Interviewer: A methionine on one of the target's strands lies against a cluster of hydrophobic binder side chains. The target is a nucleotidyl transferase domain-containing protein from Amphimedon queenslandica, and its partner is a helical minibinder of 63 residues.

The target sequence is: MEANRMIGQHSSSFMLDSGTSGQGIKSSAISGDSVVDESTQLSDKVSVKRSMIGRHCVIGEKVKVINSVIMDHVVIGESCTIQNSILCNQVRLEEKATLKDCTVGPRVTINSKAEHKGELLVEDSELDF

The starting binder sequence is: MEERIREYYSRFRRLVDSGDFSKENRKLMLNTFVTLFSLYAKRGDRKSAMEIFDILKRAFERQ

In silico complex, binder last:
Amino acid sequence: MEANRMIGQHSSSFMLDSGTSGQGIKSSAISGDSVVDESTQLSDKVSVKRSMIGRHCVIGEKVKVINSVIMDHVVIGESCTIQNSILCNQVRLEEKATLKDCTVGPRVTINSKAEHKGELLVEDSELDF
Amino acid sequence: MEERIREYYSRFRRLVDSGDFSKENRKLMLNTFVTLFSLYAKRGDRKSAMEIFDILKRAFERQ
């Protein structure tokens, strides 16, 4: 949506921040075949398609969630992409991580900029204190 | 279509109730879940959509 669909110079300079009515305050796009629990916090520019997001999650800016299940108490850093994946309770994704076709077990942390495809990820590494 | 929902619900429950969380079965669970969830969501049946989400969550908690 950063394209120039928003015409008028004043509008284009503020297309994100003046997005402005009640919907624009959240500035997220949740498809009609997705559900996000009301307790979950979505930041700006989040896209959720064909996905289920559970309770008490925190979803950072510019995150894309596609064809995925995110359970409860999950924290997702900004600019992550989650596709065709299951994230169990208390999973943490640091920023700019990409997951495709993955299953992430409870309490796992995925490091920033990590890319995983087709993996089962269980138990934190020794980075977990 | 009610018949399609019934078929996918049956598949979803069979997969979850089997207790087989192998990679192939987890992939089948996800795809079956999302298809079934999308059918419920498209007809506005959020209660059923949430029910199957709870079932999936409990299954993965038992892992």
């Amino acid at each position: 949506m950063e394209a120039n669909r928003m015409i008028g110079q004043h509008s284009s300079s503020f297309m994100l921040d003046s997005g402005t009515s009640g919907q624009g305050i959240k500035s997220s796009a949740i498809s009609g075949d997705s559900v996000v629990d009301e307790s979950t916090q979505l930041s700006d520019k989040v896209s959720v398609k064909r996905s289920m997001i559970g309770r008490h999650c925190v979803i950072g800016e510019k995150v894309k969630v596609i064809n995925s299940v995110i359970m409860d108490h999950v924290v997702i850093g900004e600019s992550c992409t989650i596709q065709n994946s299951i994230l169990c309770n208390q999973v943490r994704l640091e920023e700019k991580a990409t997951l495709k076709d993955c299953t992430v077990g409870p309490r796992v942390t995925i490091n920033s900029k990590a890319e995983h495809k087709g993996e089962l990820l269980v138990e934190d590494s020794e980075l977990d204190f | 279509m009610e018949e399609r929902i019934r078929e996918y619900y049956s598949r979803f429950r069979r997969l979850v109730d089997s207790g087989d969380f192998s990679k192939e079965n987890r992939k089948l669970m996800l795809n079956t879940f999302v298809t079934l969830f999308s059918l419920y969501a498209k007809r506005g049946d959020r209660k059923s959509a949430m029910e199957i989400f709870d079932i999936l969550k409990r299954a993965f908690e038992r892992q």

What surrounds that methionine?

Designer: It is Met52, and it forms a hydrophobic surface with the target's Val69, Met71 and Ile86. Nearby loops carry charged residues, including Arg50, Arg55 and Asp72. The binder meets this site with its second and third helices. All structures and binding outcomes here come from computation, not measurement.

Interviewer: What happens on changing the binder's aspartate 54 to glutamate?

Designer: Asp54, on helix 3, has no steady contact with the target. The mutant scores above the starting design and becomes the parent sequence, on which further substitutions are made. Glu54 forms a salt bridge with target Arg55, probably because the extra methylene brings its carboxylate within reach. Meanwhile, binder Lys23 loses its hydrogen bond to the backbone of target Gly118.

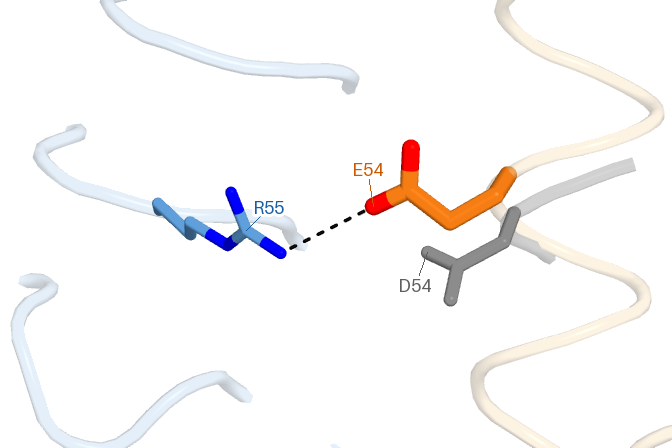
Aspartate 54 to glutamate, with the old side chain in gray, the new one in orange and target Arg55 in blue. Each close-up shows one of several predicted models, with close polar atoms joined by dashes; some don't hold up in repeat predictions, and the text doesn't count them.

Interviewer: And phenylalanine 53 to leucine?

Designer: Phe53, on helix 3, rests against the target's Met52, Gly54, Val69 and Met71. The substitution is predicted to impair binding severely. Leucine keeps only Met52, the binder shifts, and the salt bridge to target Arg55 is among the other contacts lost. The broad ring seems necessary to span this patch.

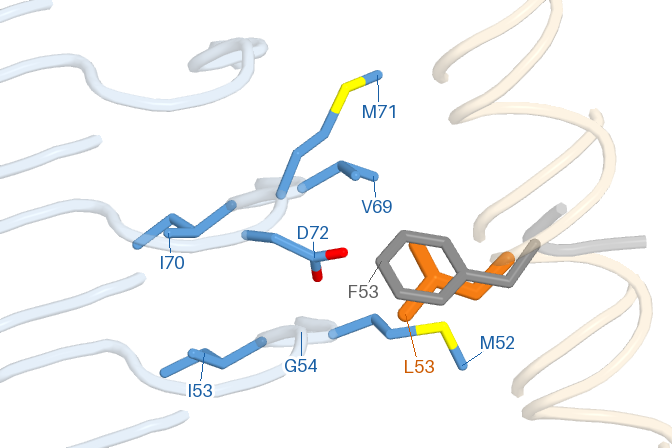
Phenylalanine 53 to leucine, near target Met52, Gly54, Val69 and Met71.

Interviewer: What about lysine 57 to alanine?

Designer: Lys57, also on helix 3, lies along target Met71 and forms a salt bridge with Asp72, though it is close to the like charge of Arg55. The mutant scores far below the parent sequence. It has no reliable modelled placement, so I can only infer that the salt bridge and packing outweigh any repulsion.

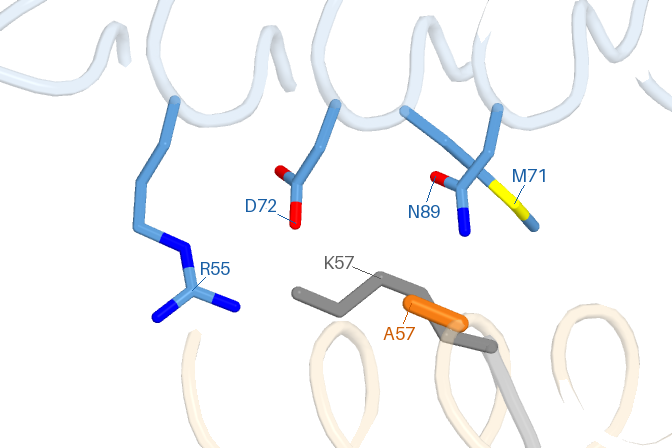
Lysine 57 to alanine, with target Arg55, Met71, Asp72 and Asn89.

Interviewer: How does valine 34 to alanine fare?

Designer: Val34, on helix 2, touches target Arg50. The predicted loss is large, and the binder's position becomes uncertain. Alanine may be too small to lean against the hydrocarbon part of that arginine.

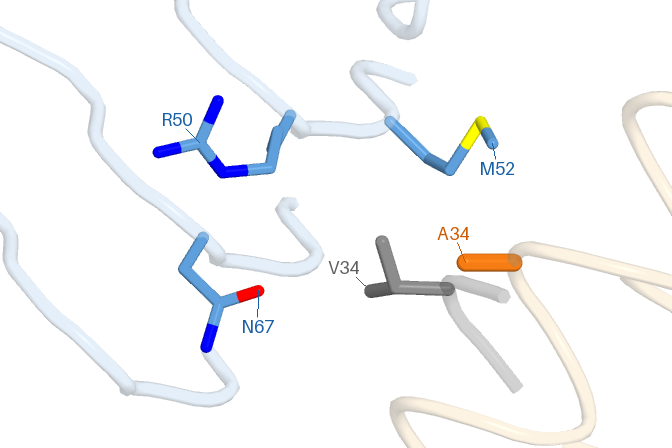
Valine 34 to alanine, beside target Arg50, Met52 and Asn67.

Interviewer: What does lysine 57 to leucine do?

Designer: It replaces the lysine that contacts target Met71 and Asp72, and it is predicted to impair binding greatly. No dependable bound arrangement emerges. Leucine offers hydrophobic bulk but cannot pair with aspartate, which suggests that bulk alone is insufficient here.

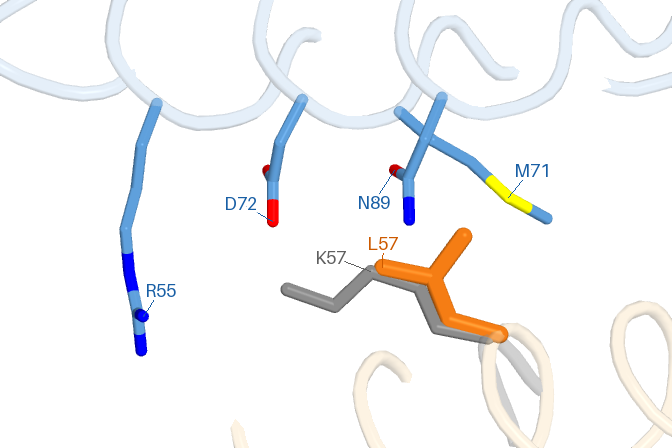
Lysine 57 to leucine, laid onto the parent sequence's pose, with target Arg55, Met71, Asp72 and Asn89.

Interviewer: And arginine 26 to glutamate?

Designer: Arg26, on helix 2, hydrogen bonds to target Thr103 and lies against both it and Leu120. This mutant scores far below the parent sequence. Glutamate keeps a hydrogen bond to Thr103 but loses the packing, and contacts with target Ser68 and Asn67 disappear elsewhere. The shorter reach, the reversed charge or both could be responsible.

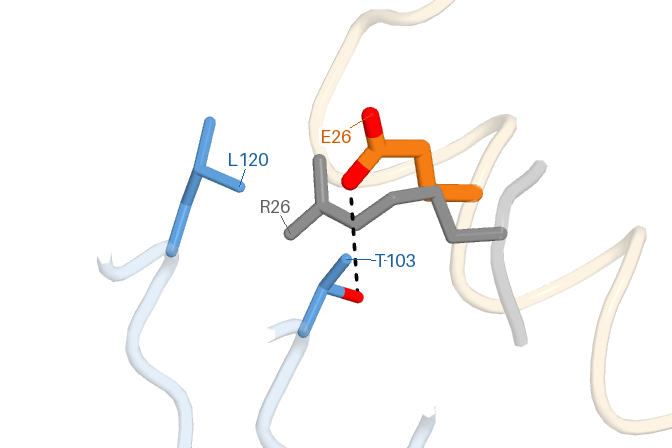
Arginine 26 to glutamate, with target Thr103 and Leu120.

Interviewer: What comes of leucine 30 to valine?

Designer: Leu30, on helix 2, nestles among the target's Ser68, Val69, Asn84, Ser85 and Ile86. The result is a large predicted loss, with no trustworthy placement of the binder. Valine is shorter and less favorable in a helix, so it may fill this spot poorly.

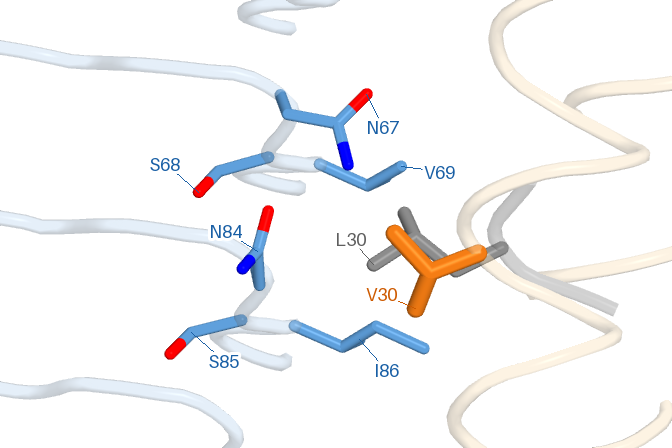
Leucine 30 to valine, among target Ser68, Val69, Asn84, Ser85 and Ile86.

Interviewer: How about phenylalanine 60 to isoleucine?

Designer: Phe60, near the end of helix 3, covers target Met71, Ile86, Cys88 and Thr103. Isoleucine is predicted to impair binding sharply. It reaches only Met71, presumably because a compact, branched side chain cannot spread across the surface as a ring does.

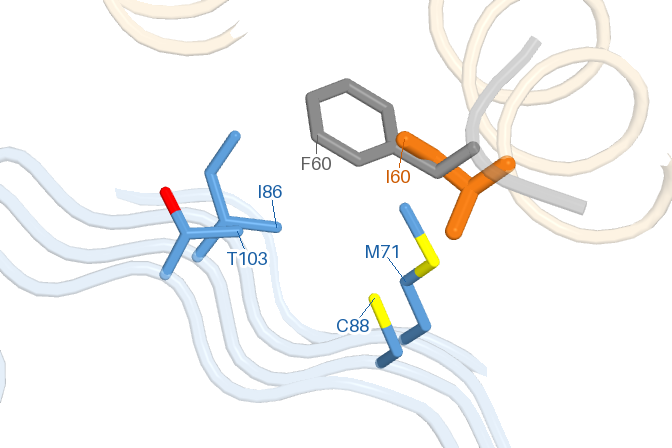
Phenylalanine 60 to isoleucine, with target Met71, Ile86, Cys88 and Thr103.

Interviewer: And leucine 30 to isoleucine?

Designer: The leucine sits between target residues 68 to 69 and 84 to 86. Its isomer scores far below it and leaves the bound arrangement unresolved. Since their sizes match, the likely problem is branching next to the backbone, a feature isoleucine shares with valine.

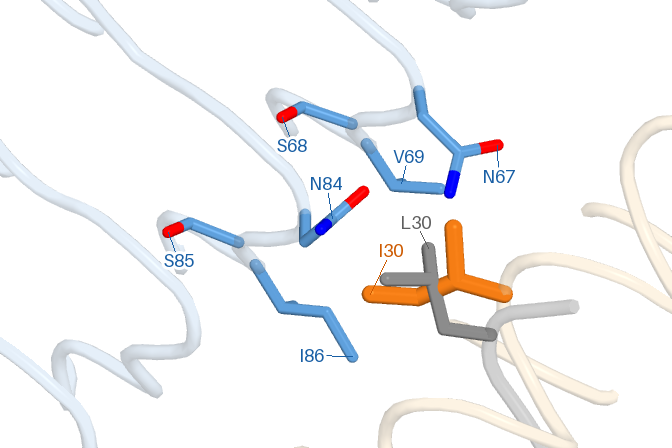
Leucine 30 to isoleucine, among target Ser68, Val69, Asn84, Ser85 and Ile86.

Interviewer: What happens with valine 34 to phenylalanine?

Designer: This replaces the valine against target Arg50, and it brings a large predicted loss. The binder cannot be placed with confidence. The ring may crowd the interface, and together with the alanine result this suggests a narrow tolerance for size.

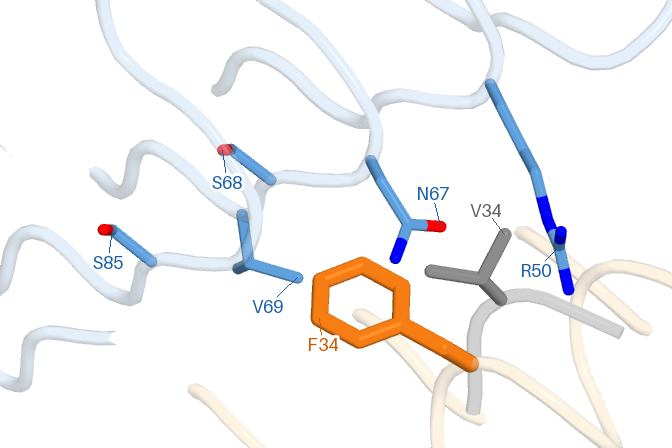
Valine 34 to phenylalanine, near target Arg50, Asn67 and Val69.

Interviewer: What about phenylalanine 37 to methionine?

Designer: Phe37, on helix 2, contacts target Val35 and Met52. The mutant scores far above the parent sequence and takes its place, keeping Glu54. Met37 retains those contacts and adds target Ser34 and Ser51. Elsewhere, binder Val34 meets target Asn67, binder Ala41 meets target Asp33, and binder Lys23 regains its hydrogen bond to target Gly118, although binder Phe60 leaves target Thr103. A flexible side chain probably follows this junction of loop and strand better than a rigid ring, letting the helix settle.

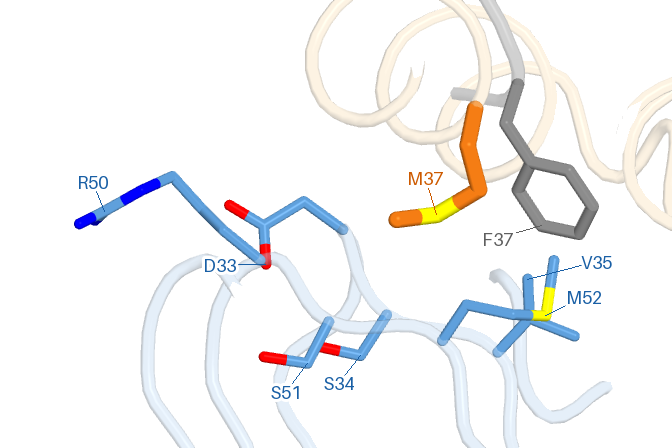
Phenylalanine 37 to methionine, with target Ser34, Val35, Ser51 and Met52.

Interviewer: And phenylalanine 33 to methionine?

Designer: Phe33, a turn away on helix 2, now touches target Met52 and Val69. The substitution is predicted to impair binding greatly. Methionine keeps both partners, while binder Leu56 gains target Met71 and binder Met37 loses target Ser34. These modest changes do not explain so large a loss.

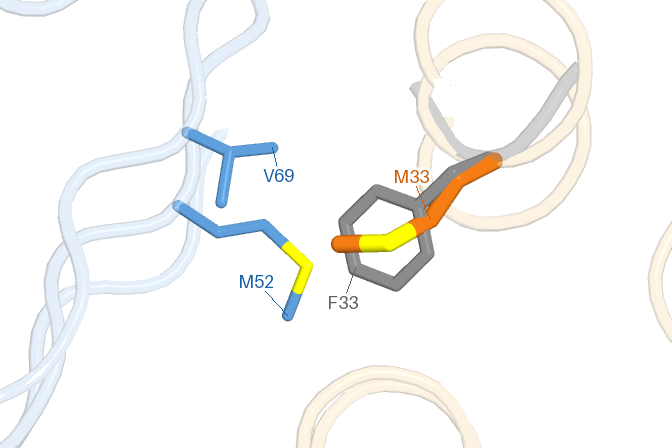
Phenylalanine 33 to methionine, beside target Met52 and Val69.

Interviewer: How does lysine 57 to tryptophan fare?

Designer: Lys57 still lies against target Met71 and pairs with Asp72. Tryptophan scores far below it. The ring touches Met71 and Asn89 and even hydrogen bonds to Asn89, but the salt bridge is gone. Alanine, leucine and tryptophan all lack the positive charge, making that the likeliest common cause.

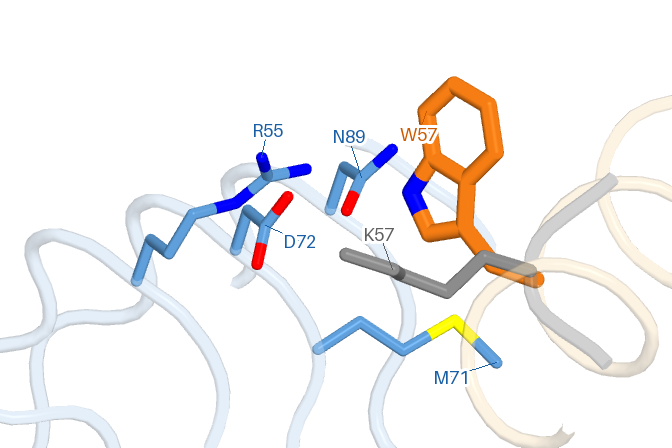
Lysine 57 to tryptophan, with target Arg55, Met71, Asp72 and Asn89.

Interviewer: What does phenylalanine 53 to tryptophan do?

Designer: Phe53 spans target Met52, Gly54, Val69 and Met71, and enlarging it gives a large predicted loss. Tryptophan trades Val69 for Asp72, and binder Arg46 loses a hydrogen bond to the backbone of target Val36. With leucine apparently too small and tryptophan too bulky, this patch seems to select for phenylalanine's shape.

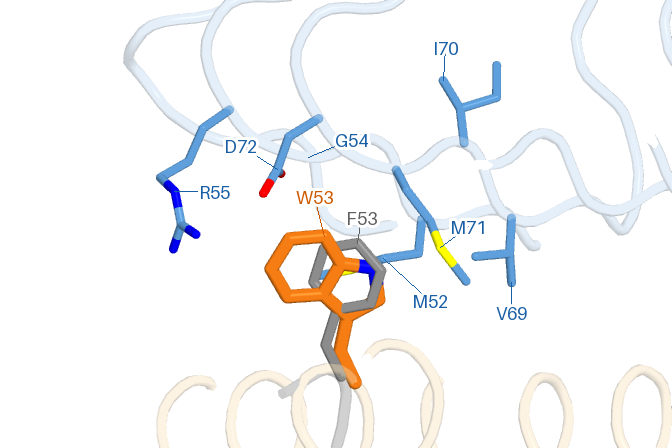
Phenylalanine 53 to tryptophan, near target Met52, Gly54, Val69, Met71 and Asp72.

Interviewer: What about leucine 30 to isoleucine, now with Met37 present?

Designer: Leu30 has the same target neighbors, Ser68, Val69, Asn84, Ser85 and Ile86. Again the mutant scores far below the parent sequence. This time the binder can be placed, and isoleucine touches only Ser85 and Ile86, supporting the idea that leucine's shape lets it bridge adjacent strands.

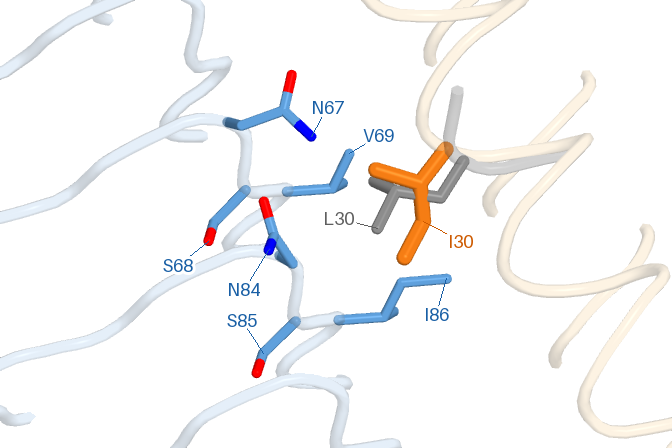
Leucine 30 to isoleucine, with target Ser68, Val69, Asn84, Ser85 and Ile86.

Interviewer: And arginine 26 to lysine?

Designer: Arg26 contacts target Thr103 and Leu120, with a hydrogen bond to the threonine. Lysine scores about level with it, so arginine stays. Lysine merely rests against Thr103, which makes the hydrogen bond look dispensable. Considering glutamate too, a long, positively charged side chain seems to matter more.

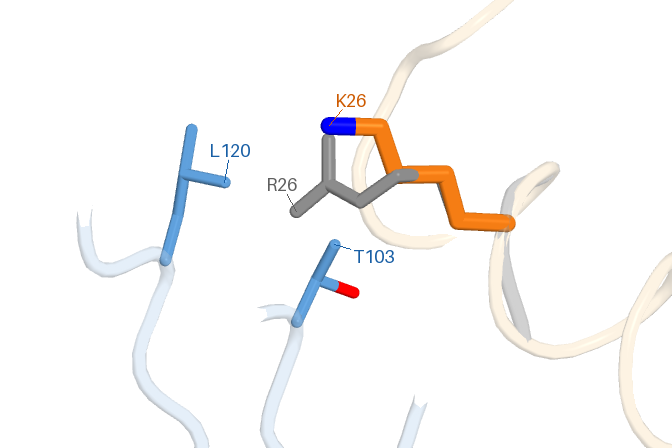
Arginine 26 to lysine, beside target Thr103 and Leu120.

Interviewer: What comes of lysine 42 to arginine?

Designer: Lys42, on helix 2, only grazes target Gly32 and Asp33. Predicted binding is essentially unchanged, and the parent sequence stands. Arginine just brushes Gly32, so the position is probably too peripheral for this exchange to matter.

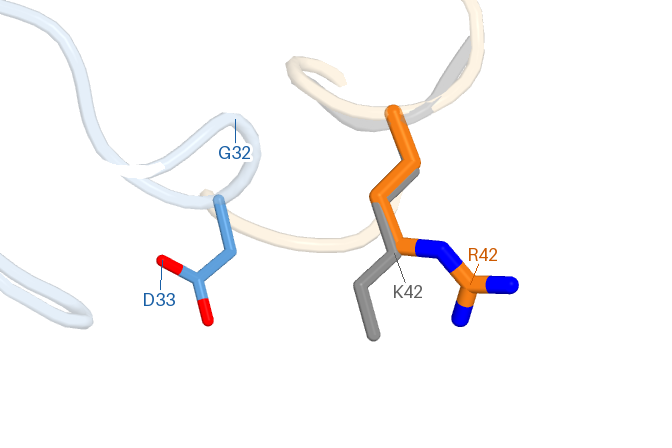
Lysine 42 to arginine, near target Gly32 and Asp33.

Interviewer: How about phenylalanine 60 to tyrosine?

Designer: Phe60 now covers target Met71, Ile86 and Cys88. There is no clear predicted gain or loss, and phenylalanine remains. Tyrosine keeps the same partners, although binder Met50 loses touch with target Met52. Unlike isoleucine, it preserves the flat ring, which is probably the useful feature.

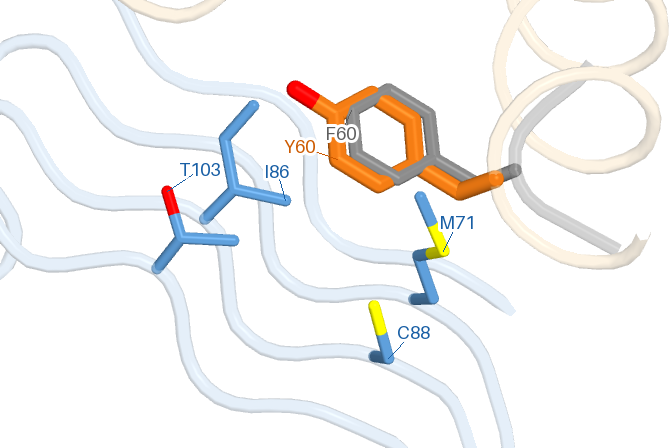
Phenylalanine 60 to tyrosine, with target Met71, Ile86, Cys88 and Thr103.

Interviewer: What happens with asparagine 31 to arginine?

Designer: Asn31, on helix 2, hydrogen bonds to target Asn67. The mutant scores about the same as the parent sequence and is not carried forward. Arginine finds no lasting partner, and binder Met50 again parts from target Met52, so neither lost contact appears essential.

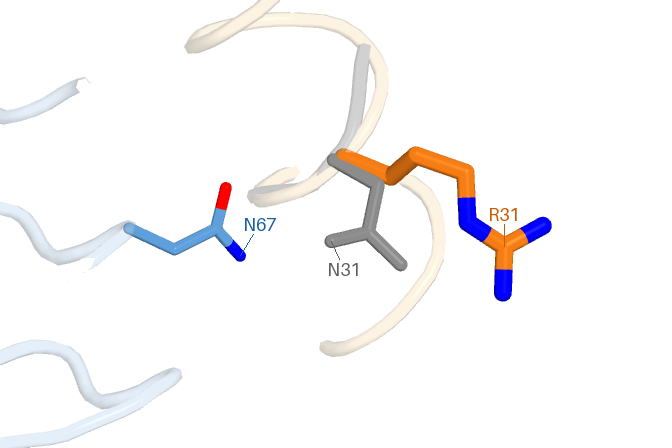
Asparagine 31 to arginine, beside target Asn67.

Interviewer: Which design comes out best overall?

Designer: The one combining aspartate 54 to glutamate with phenylalanine 37 to methionine. It scores far above the starting design, and its interface is predicted with confidence.

Its sequence is: MEERIREYYSRFRRLVDSGDFSKENRKLMLNTFVTLMSLYAKRGDRKSAMEIFEILKRAFERQ

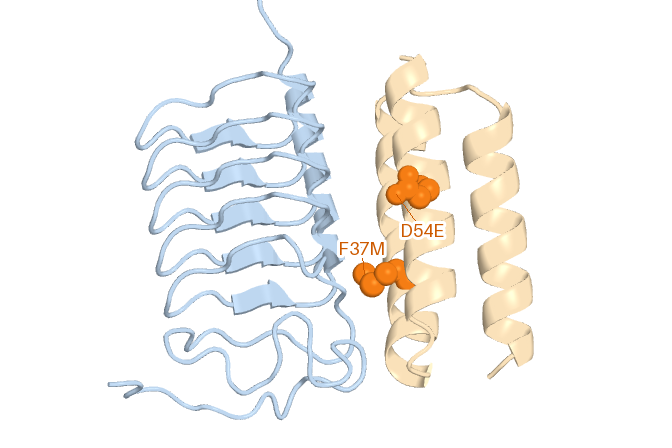
The whole final complex, with the target in pale blue, the binder in pale orange and the substituted side chains, Met37 and Glu54, as orange spheres.

Interviewer: What does this target want from a binder?

Designer: The predictions favor closely fitted hydrophobic side chains across its strands. On helix 2, that means Leu30 bridging the strands that bear target Val69 and Ile86, Phe33 over target Met52 and Val69, a modestly sized Val34 by target Arg50, and a flexible Met37 between target Val35 and Met52. On helix 3, they favor Phe53 across target Met52, Val69 and Met71, and phenylalanine or tyrosine at position 60 over target Met71, Ile86 and Cys88.

Around that core, they favor Glu54 facing target Arg55, Lys57 facing target Asp72, and arginine or lysine at position 26 by target Thr103. Binder positions 31 and 42 both tolerate arginine.

The predictions argue against branching next to the backbone at binder positions 30 and 60, shrinking or enlarging 34 and 53, removing the charge at 57, and placing an acid at 26. Each ring also needs judging in its own setting: replacing phenylalanine with methionine is a large predicted gain at position 37 and a large predicted loss just one turn away, at 33.